The target is a bacterial transcriptional activator domain-containing protein from an unclassified Streptomyces. Its binding site spans helices and neighboring loops, where leucines sit among charged and polar side chains.

Target sequence: MATEAMQVDVHTFTETALGVVQGYGSPLPAHLPLGLLGGEDLLPGWDEDWVLLERERLRQLRLHALDALAETLVRQGKPALALEAAWASVRTEPLRESGHRVVVSVHLAEGNLSEAVHHYQAFRRLLNEELGVEPSPQFTRMLPVHRPGRALRDRP

Starting design, a 66-residue minibinder: MRKFSKKELEFIRRMLSYSFSEYAKEFIDVIEEQGGVTRETIEEFSKYDNDFLVLFYRVLRRIRSS

Here is the predicted structure of the unmutated complex.
């Protein structure tokens, strides 16, 4: 019988994530890889430096794999799957811009400009509050948030 | 400026190496040369790629708590 051993989960996760990051042009499955959508941290509750480093290595690998997967799915015209991957990335690290850019890009592709702008503005606020920085120009240019173009007609 | 010890800088370098970002490597070199970090440095690098800055923030919280 299979066990719930951490070693088995880490091995399967690493193989899945590397396959996505390396982008060998393999056909995407009809369903998202379950190992990328969730899972526990390595050795929960451990506090030694080597555990922290290894846990962060696995976390970063997961985040990059989700970004790559979502970007591929957008290019393939599969927005529902792209959103699932992007939301998994956002849930894992709410301050990472890359996941938010994918969410916004899907909204824009589907004509949901108001949702795209709202999502961006919520992220911009959070990022400024936490890190004191603005989103990258790459992200800002996706949206018309600073466009001149309408006169202010109802000034008191 | 937030200053860092040599041990702290080594830990920061190891953690940020997992970001796979050329901008993270330049950021580390700058803060090592300066012995610390300023808001100006953070704001400048955020213009190119700020994903690794999230990891840097998590490392800062760890260093402060120990």
């Amino acid at each position: 019988m299979a066990t719930e051993a951490m070693q088995v989960d880490v091995h399967t996760f690493t193989e899945t994530a590397l396959g996505v990051v390396q982008g060998y042009g393999s056909p995407l499955p009809a369903h998202l890889p379950l190992g990328l959508l969730g899972g526990e941290d390595l050795l929960p509750g451990w506090d030694e430096d080597w555990v922290l480093l290894e846990r962060e290595r696995l976390r970063q690998l997961r985040l990059h794999a989700l970004d790559a997967l979502a970007e591929t799915l957008v290019r393939q015209g599969k927005p529902a799957l792209a959103l699932e991957a992007a939301w998994a990335s956002v849930r894992t690290e709410p301050l990472r811009e890359s996941g938010h850019r994918v969410v916004v890009s899907v909204h824009l592709a589907e004509g949901n400009l108001s949702e795209a702008v709202h999502h961006y503005q919520a992220f911009r606020r959070l990022l400024n509050e936490e890190l004191g920085v603005e989103p990258s120009p790459q992200f800002t240019r996706m949206l018309p948030v600073h466009r001149p173009g309408r006169a202010l007609r109802d000034r008191p | 400026m937030r200053k860092f010890s040599k041990k702290e800088l080594e830990f920061i370098r190891r953690m940020l190496s997992y970001s796979f970002s050329e901008y993270a490597k330049e950021f580390i070199d700058v803060i090592e040369e300066q012995g610390g970090v300023t808001r100006e440095t953070i704001e400048e690098f955020s213009k190119y790629d700020n994903d690794f800055l999230v990891l840097f923030y998590r490392v800062l919280r760890r260093i402060r708590s120990s």

None of these binders has been made or tested; all structures and binding effects are predictions. Each candidate is built on and compared with the template, the best design so far. Residues belong to the binder unless marked as the target's.

After F11K+S46G+L55M, does the binder bind the target more or less avidly?

Result: Less avidly, by prediction, so the starting design remains the template. In helix 1, F11K trades packing against target L53 for a salt bridge to target D49. In helix 3, S46G gives up target V133. Helix 4's M55 reaches target Q60 as well as E56, but the gains apparently do not repay the lost packing.

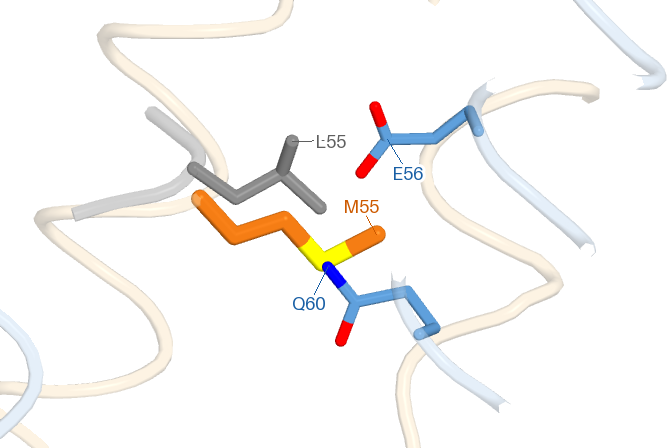
L55M is shown with the old side chain in gray, the new one in orange, and target E56 and Q60 in blue. Each close-up shows one of several predicted models, with close polar atoms joined by dashes; the text counts only contacts that most of the models share.

Is it correct to say that Y18Q+N50R+Y57V outperforms the template?

Result: No; it is predicted to underperform badly and is set aside. The loop residue Y18 lies against target L53, E56, R57 and Q60, while glutamine keeps only the last two. In helix 4, V57 hardly reaches target L131, where tyrosine rests. R50 exchanges a hydrogen bond to target E97 for one to the backbone of target E134. Losing two aromatic rings is the likely cost.

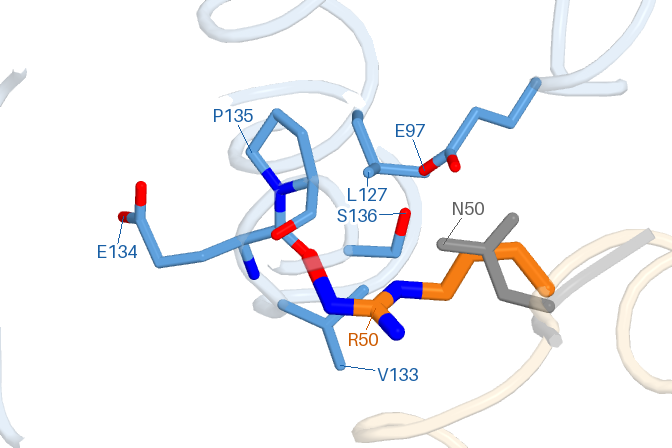
N50R is shown with target E97, L127 and V133 through S136.

Does R14V+Y18T+R62Q reduce the binder's affinity for the target?

Result: Yes, predicted affinity falls sharply, and the template stands. V14 still touches target L53, but the small T18 loses target L53 and Q60. In helix 4, Q62 lacks arginine's hydrogen bond to the backbone of target D47 and only grazes target L52. The shorter side chains seem to leave this surface poorly covered.

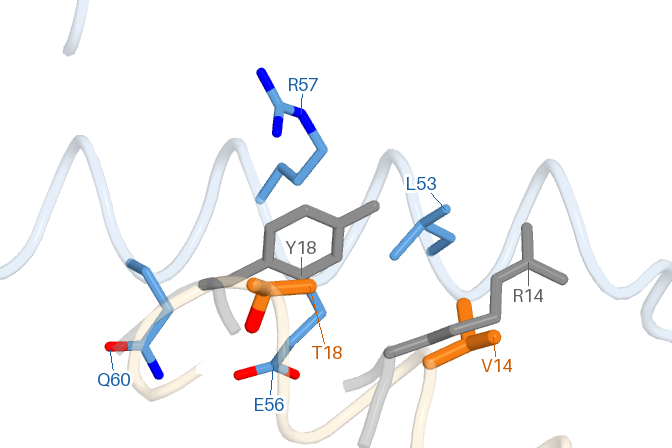
Y18T and R14V appear beside target L53, E56, R57 and Q60.

Is E43L+N50R+L55H worth synthesizing if the goal is tighter binding?

Result: Probably not; predicted binding is about unchanged, so the template stays. H55 hydrogen-bonds to target E56 and Q60, and R50 to the backbone of target E134, while position 43 remains peripheral. F11 leaves target L53, perhaps offsetting the new bonds. With N50R tolerated here, the earlier loss with Y18Q+N50R+Y57V more likely comes from its companions.

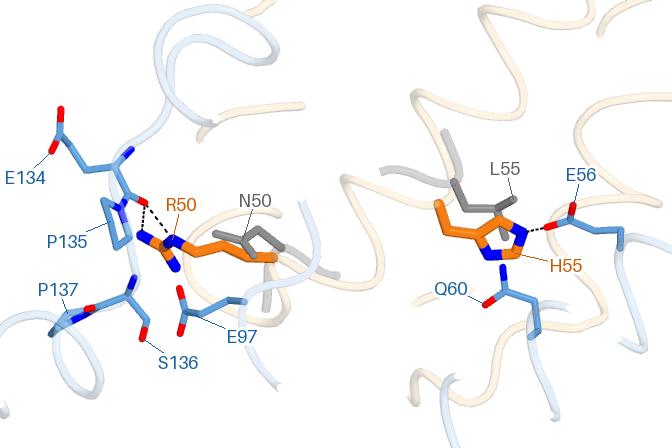
N50R and L55H are shown with target E56, Q60, E97 and E134 through P137.

After Y18F+L53I+S66N, is binding more or less avid?

Result: More avid, by prediction, and this candidate becomes the template. F18 covers the same four target residues as tyrosine, suggesting that the hydroxyl is dispensable. Binder positions 53 and 66 make no consistent contact before or after, so the contacts do not explain the gain.

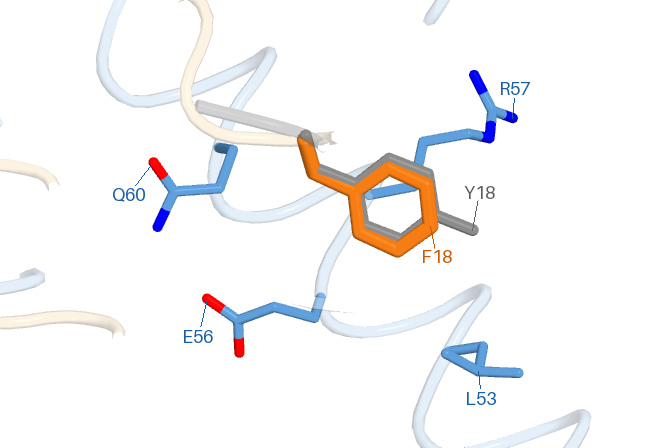
Y18F appears beside target L53, E56, R57 and Q60.

Is it correct to say that D51E+V54A+R58E outperforms the template?

Result: No; it is predicted to do far worse and is dropped. Its placement on the target is uncertain, so only the template's helix 4 contacts offer clues. There, D51 forms a salt bridge with target R96 and hydrogen bonds with target E97 and S98, V54 rests on target E93 and L95, and R58 pairs with target E56. Lengthening D51 may disturb its network, and E58 would probably repel target E56.

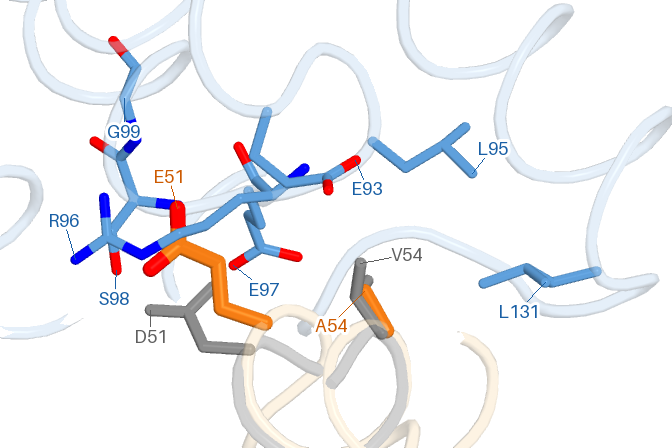
D51E and V54A, laid onto the template's pose, are shown with target E93, L95 through G99, and L131.

Does F11I+I42V+L55S reduce affinity?

Result: Yes, computed affinity decreases, and the template is kept. I11 does not hold phenylalanine's contact with target L53. S55 hydrogen-bonds to target Q60 but gives up leucine's packing on target E56 and Q60, while position 42 stays marginal. Reduced packing plausibly outweighs both that bond and a new salt bridge from R58 to target E93.

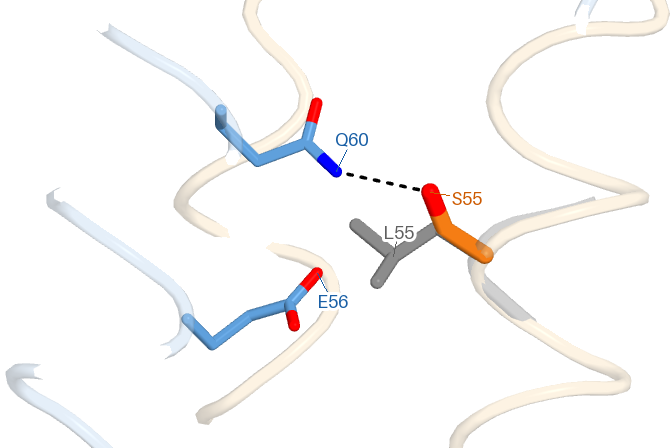
L55S is shown with target E56 and Q60.

For tighter binding, is F20V+S46T+D51V worth making?

Result: No, it is expected to bind much worse, so nothing carries forward. V51 still touches target R96, but its nonpolar side chain cannot form the salt bridge or the hydrogen bonds to target E97 and S98. That is probably the main cost, although T46 also loosens contact with target V133. In the loop, V20 stays against target H64.

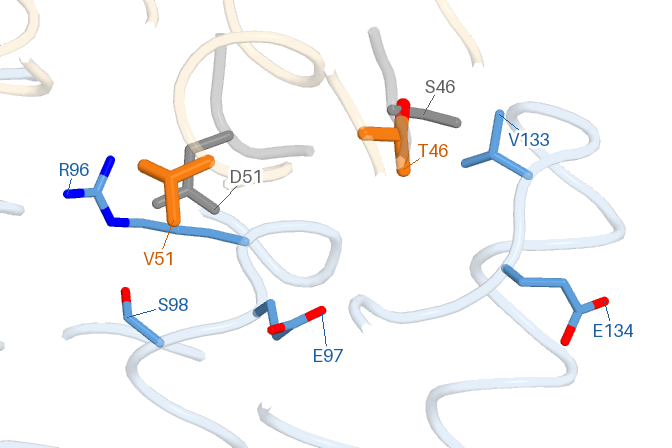
D51V and S46T appear with target R96, E97, S98, V133 and E134.

After F11L+M15E+R58L, does the binder hold the target more or less avidly?

Result: Far less avidly, by prediction, and the template stands. L58 loses the salt bridge to target E56, while E15 in helix 1 replaces methionine's packing with a negative charge near that same glutamate. L11 loses target L53, and the binder shifts position. Facing an acidic target residue with another acid while removing its partner is likely unfavorable.

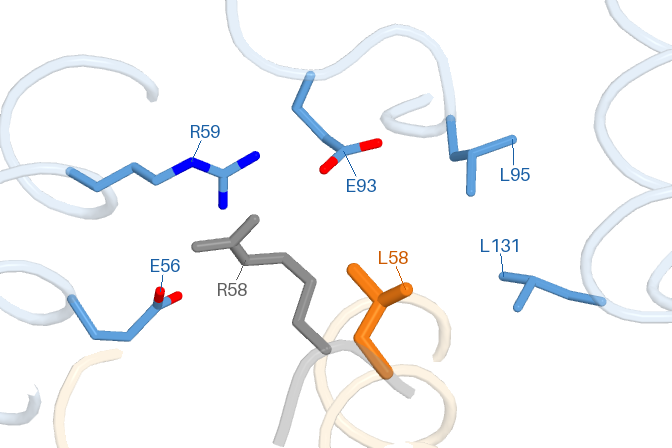
R58L is shown with target E56, R59, E93, L95 and L131.

Is it correct that F18I+R39K+D51E binds better than the template?

Result: No; its modelled binding is much weaker, and it is discarded. E51 keeps hydrogen bonds to target S98 but loses the salt bridge to target R96 and the bond to target E97, suggesting that length matters as well as charge. In helix 3, K39 loses arginine's hydrogen bonds to the backbone of target L131 and G132. I18 keeps phenylalanine's neighbors, though it may fit them differently.

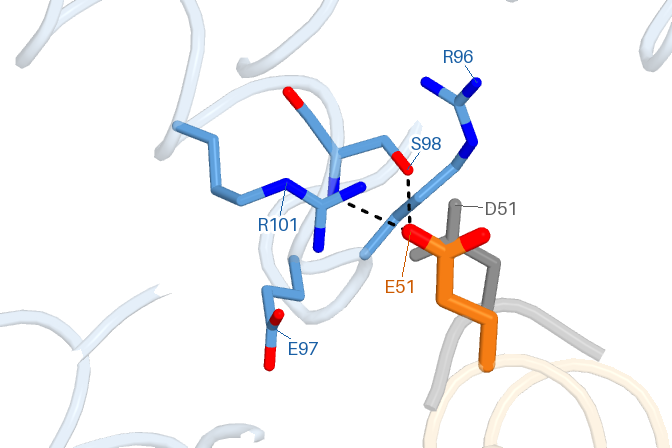
D51E appears beside target R96, E97, S98 and R101.

Does R14K+M15A+S17K reduce affinity?

Result: No, predicted affinity increases, and all three helix 1 substitutions enter the template. K14 keeps contact with target L53, K17 has no consistent partner, and A15 withdraws from target E56 and only brushes target L53. F11 adds contact with target D49. A smaller residue at 15 may let the helix settle better, but the contacts give no clear explanation.

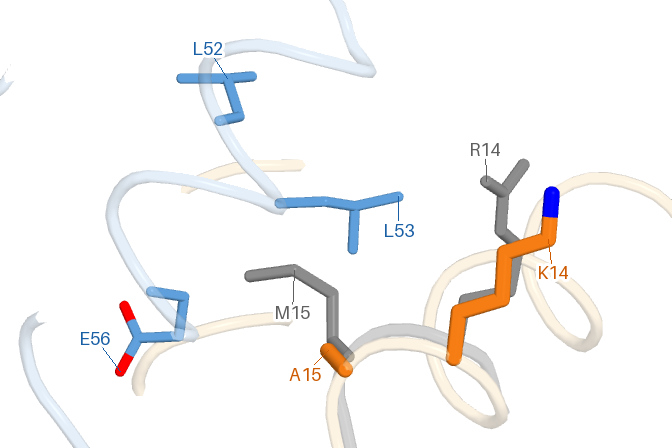
M15A and R14K are shown with target L52, L53 and E56.

Is A15M+F20I+Y57I worth synthesizing for tighter binding?

Result: No, it is predicted to bind far worse, so the template stays. M15 regains target L53 and E56, I20 meets target H64, and I57 keeps target L131. Elsewhere, N50 rearranges its bonding to target E97 and loses target E134, and S19 loses its backbone hydrogen bond to target H64. Restored packing is no guarantee of improvement, though no single substitution can be blamed.

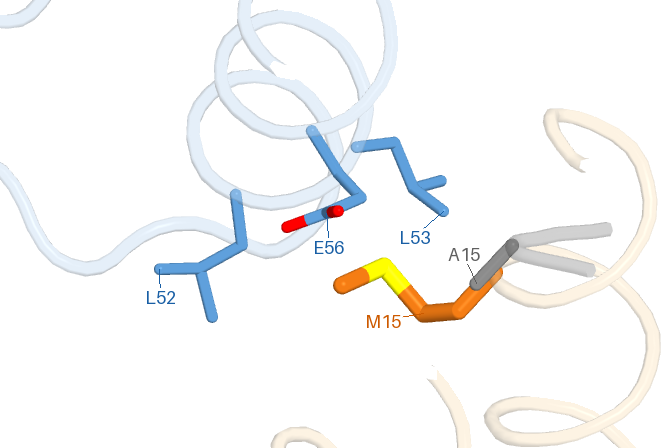
A15M appears beside target L52, L53 and E56.

After F11Q+L55M+Y57F, is binding more or less avid?

Result: Less avid, as modelled, and the candidate is dropped. Q11 loses target L53 and only skims target D49, while M55 keeps target Q60 but loses E56. F57 still rests on target L131. F18 also slips off target E56 and Q60, so looser packing along this target helix is a plausible cause.

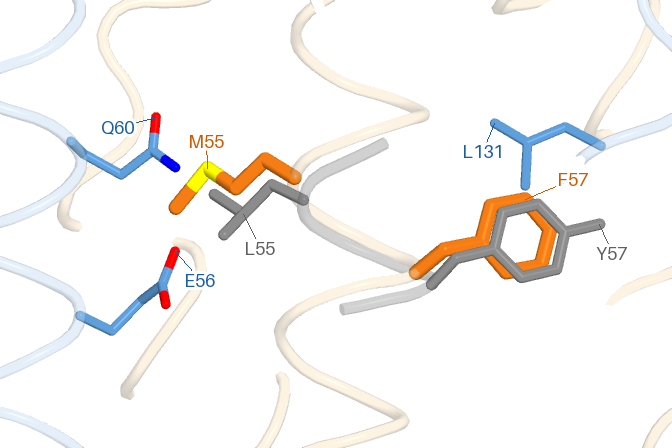
L55M and Y57F are shown with target E56, Q60 and L131.

Is it correct to say that E22P+L55H+R62I outperforms the template?

Result: Yes; it is predicted to bind better and becomes the template. R62, which in the outgoing template sits near the similarly charged target R55, gives way to an isoleucine lying against target L52 and E56. This may replace repulsion with useful packing. H55 keeps leucine's contacts with target E56 and Q60, and P22, without a target partner, might stiffen its loop. Their separate contributions are unknown.

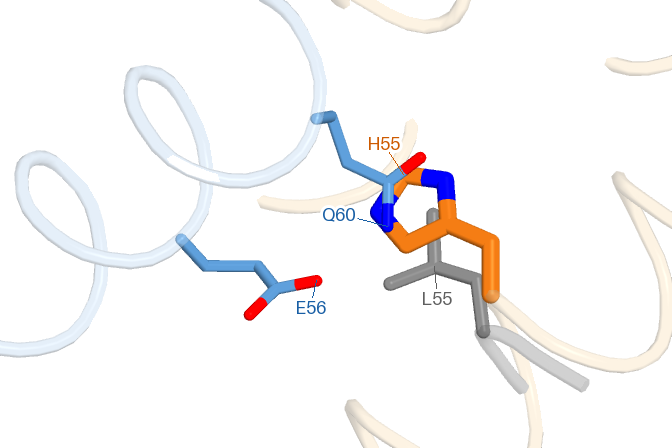
L55H appears beside target E56 and Q60.

Does E43R+V54A+Y57H reduce affinity?

Result: No, predicted affinity is about steady, and the template is retained. A54 keeps target L95 but loses target E93, while H57 touches target L95 as well as L131. R43 only grazes target G132 and V133, and R39 loses its hydrogen bonds to the target backbone. Histidine may make up for some of the surface that alanine gives up.

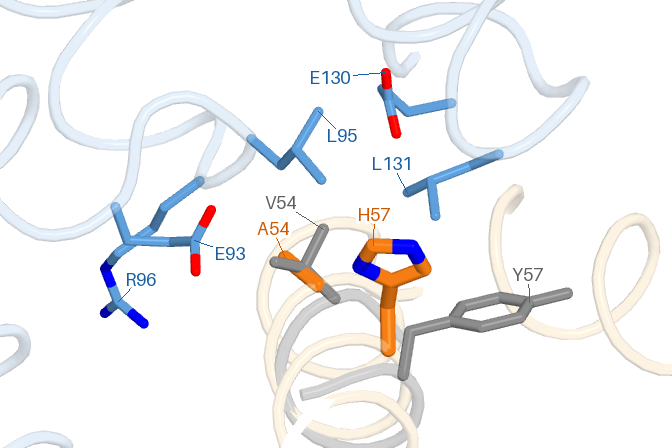
V54A and Y57H are shown with target E93, L95, R96, E130 and L131.

If tighter binding is the goal, is F20L+Y57E+R61K worth making?

Result: No, it is expected to bind worse and is set aside. L20 keeps target H64 but loses phenylalanine's contact with target L61. E57 still touches target L131, though a carboxylate probably suits that leucine less well than a ring does. Position 61 of the binder has no lasting contact either way.

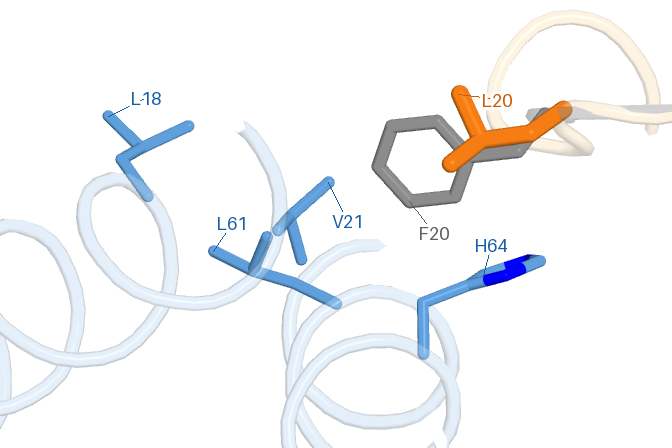
F20L appears with target L18, V21, L61 and H64.

The best design overall carries R14K+M15A+S17K+Y18F+E22P+L53I+L55H+R62I+S66N. It is predicted to bind far better than the starting design, with a confidently modelled interface.

Final sequence: MRKFSKKELEFIRKALKFSFSPYAKEFIDVIEEQGGVTRETIEEFSKYDNDFIVHFYRVLRIIRSN

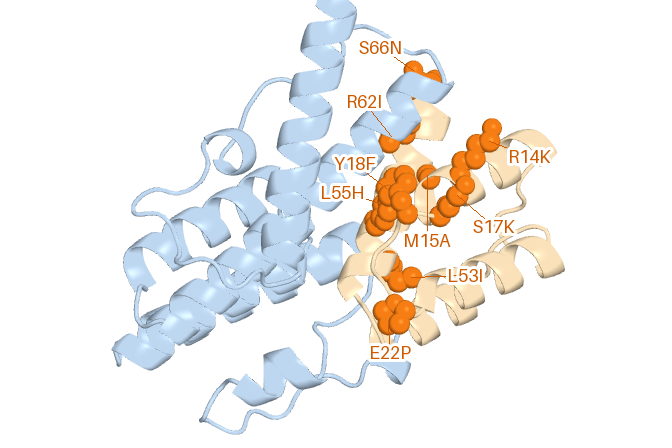
The final complex is shown with the target in pale blue, the binder in pale orange, and side chains that differ from the start as orange spheres.

Because substitutions come in groups, the preferences of single positions are inferences. The predictions favor two charged anchors on helix 4: a short aspartate at 51 for target R96, E97 and S98, and arginine at 58 for target E56. They also favor aromatic rings at 11, 18 and 20, along the target stretch from D49 to H64. Around these, the favored design has alanine at 15, histidine at 55 beside target E56 and Q60, and nonpolar isoleucine at 62 against target L52. Tyrosine at 57 covers target L131, with histidine tolerated in one combination, while R39, S46 and N50 support contact with target L131 through E134.

The predictions argue against lengthening or neutralizing D51, removing the positive charge at 58, placing acids near target E56, and replacing the rings at 11, 18, 20 or 57 with nonaromatic side chains.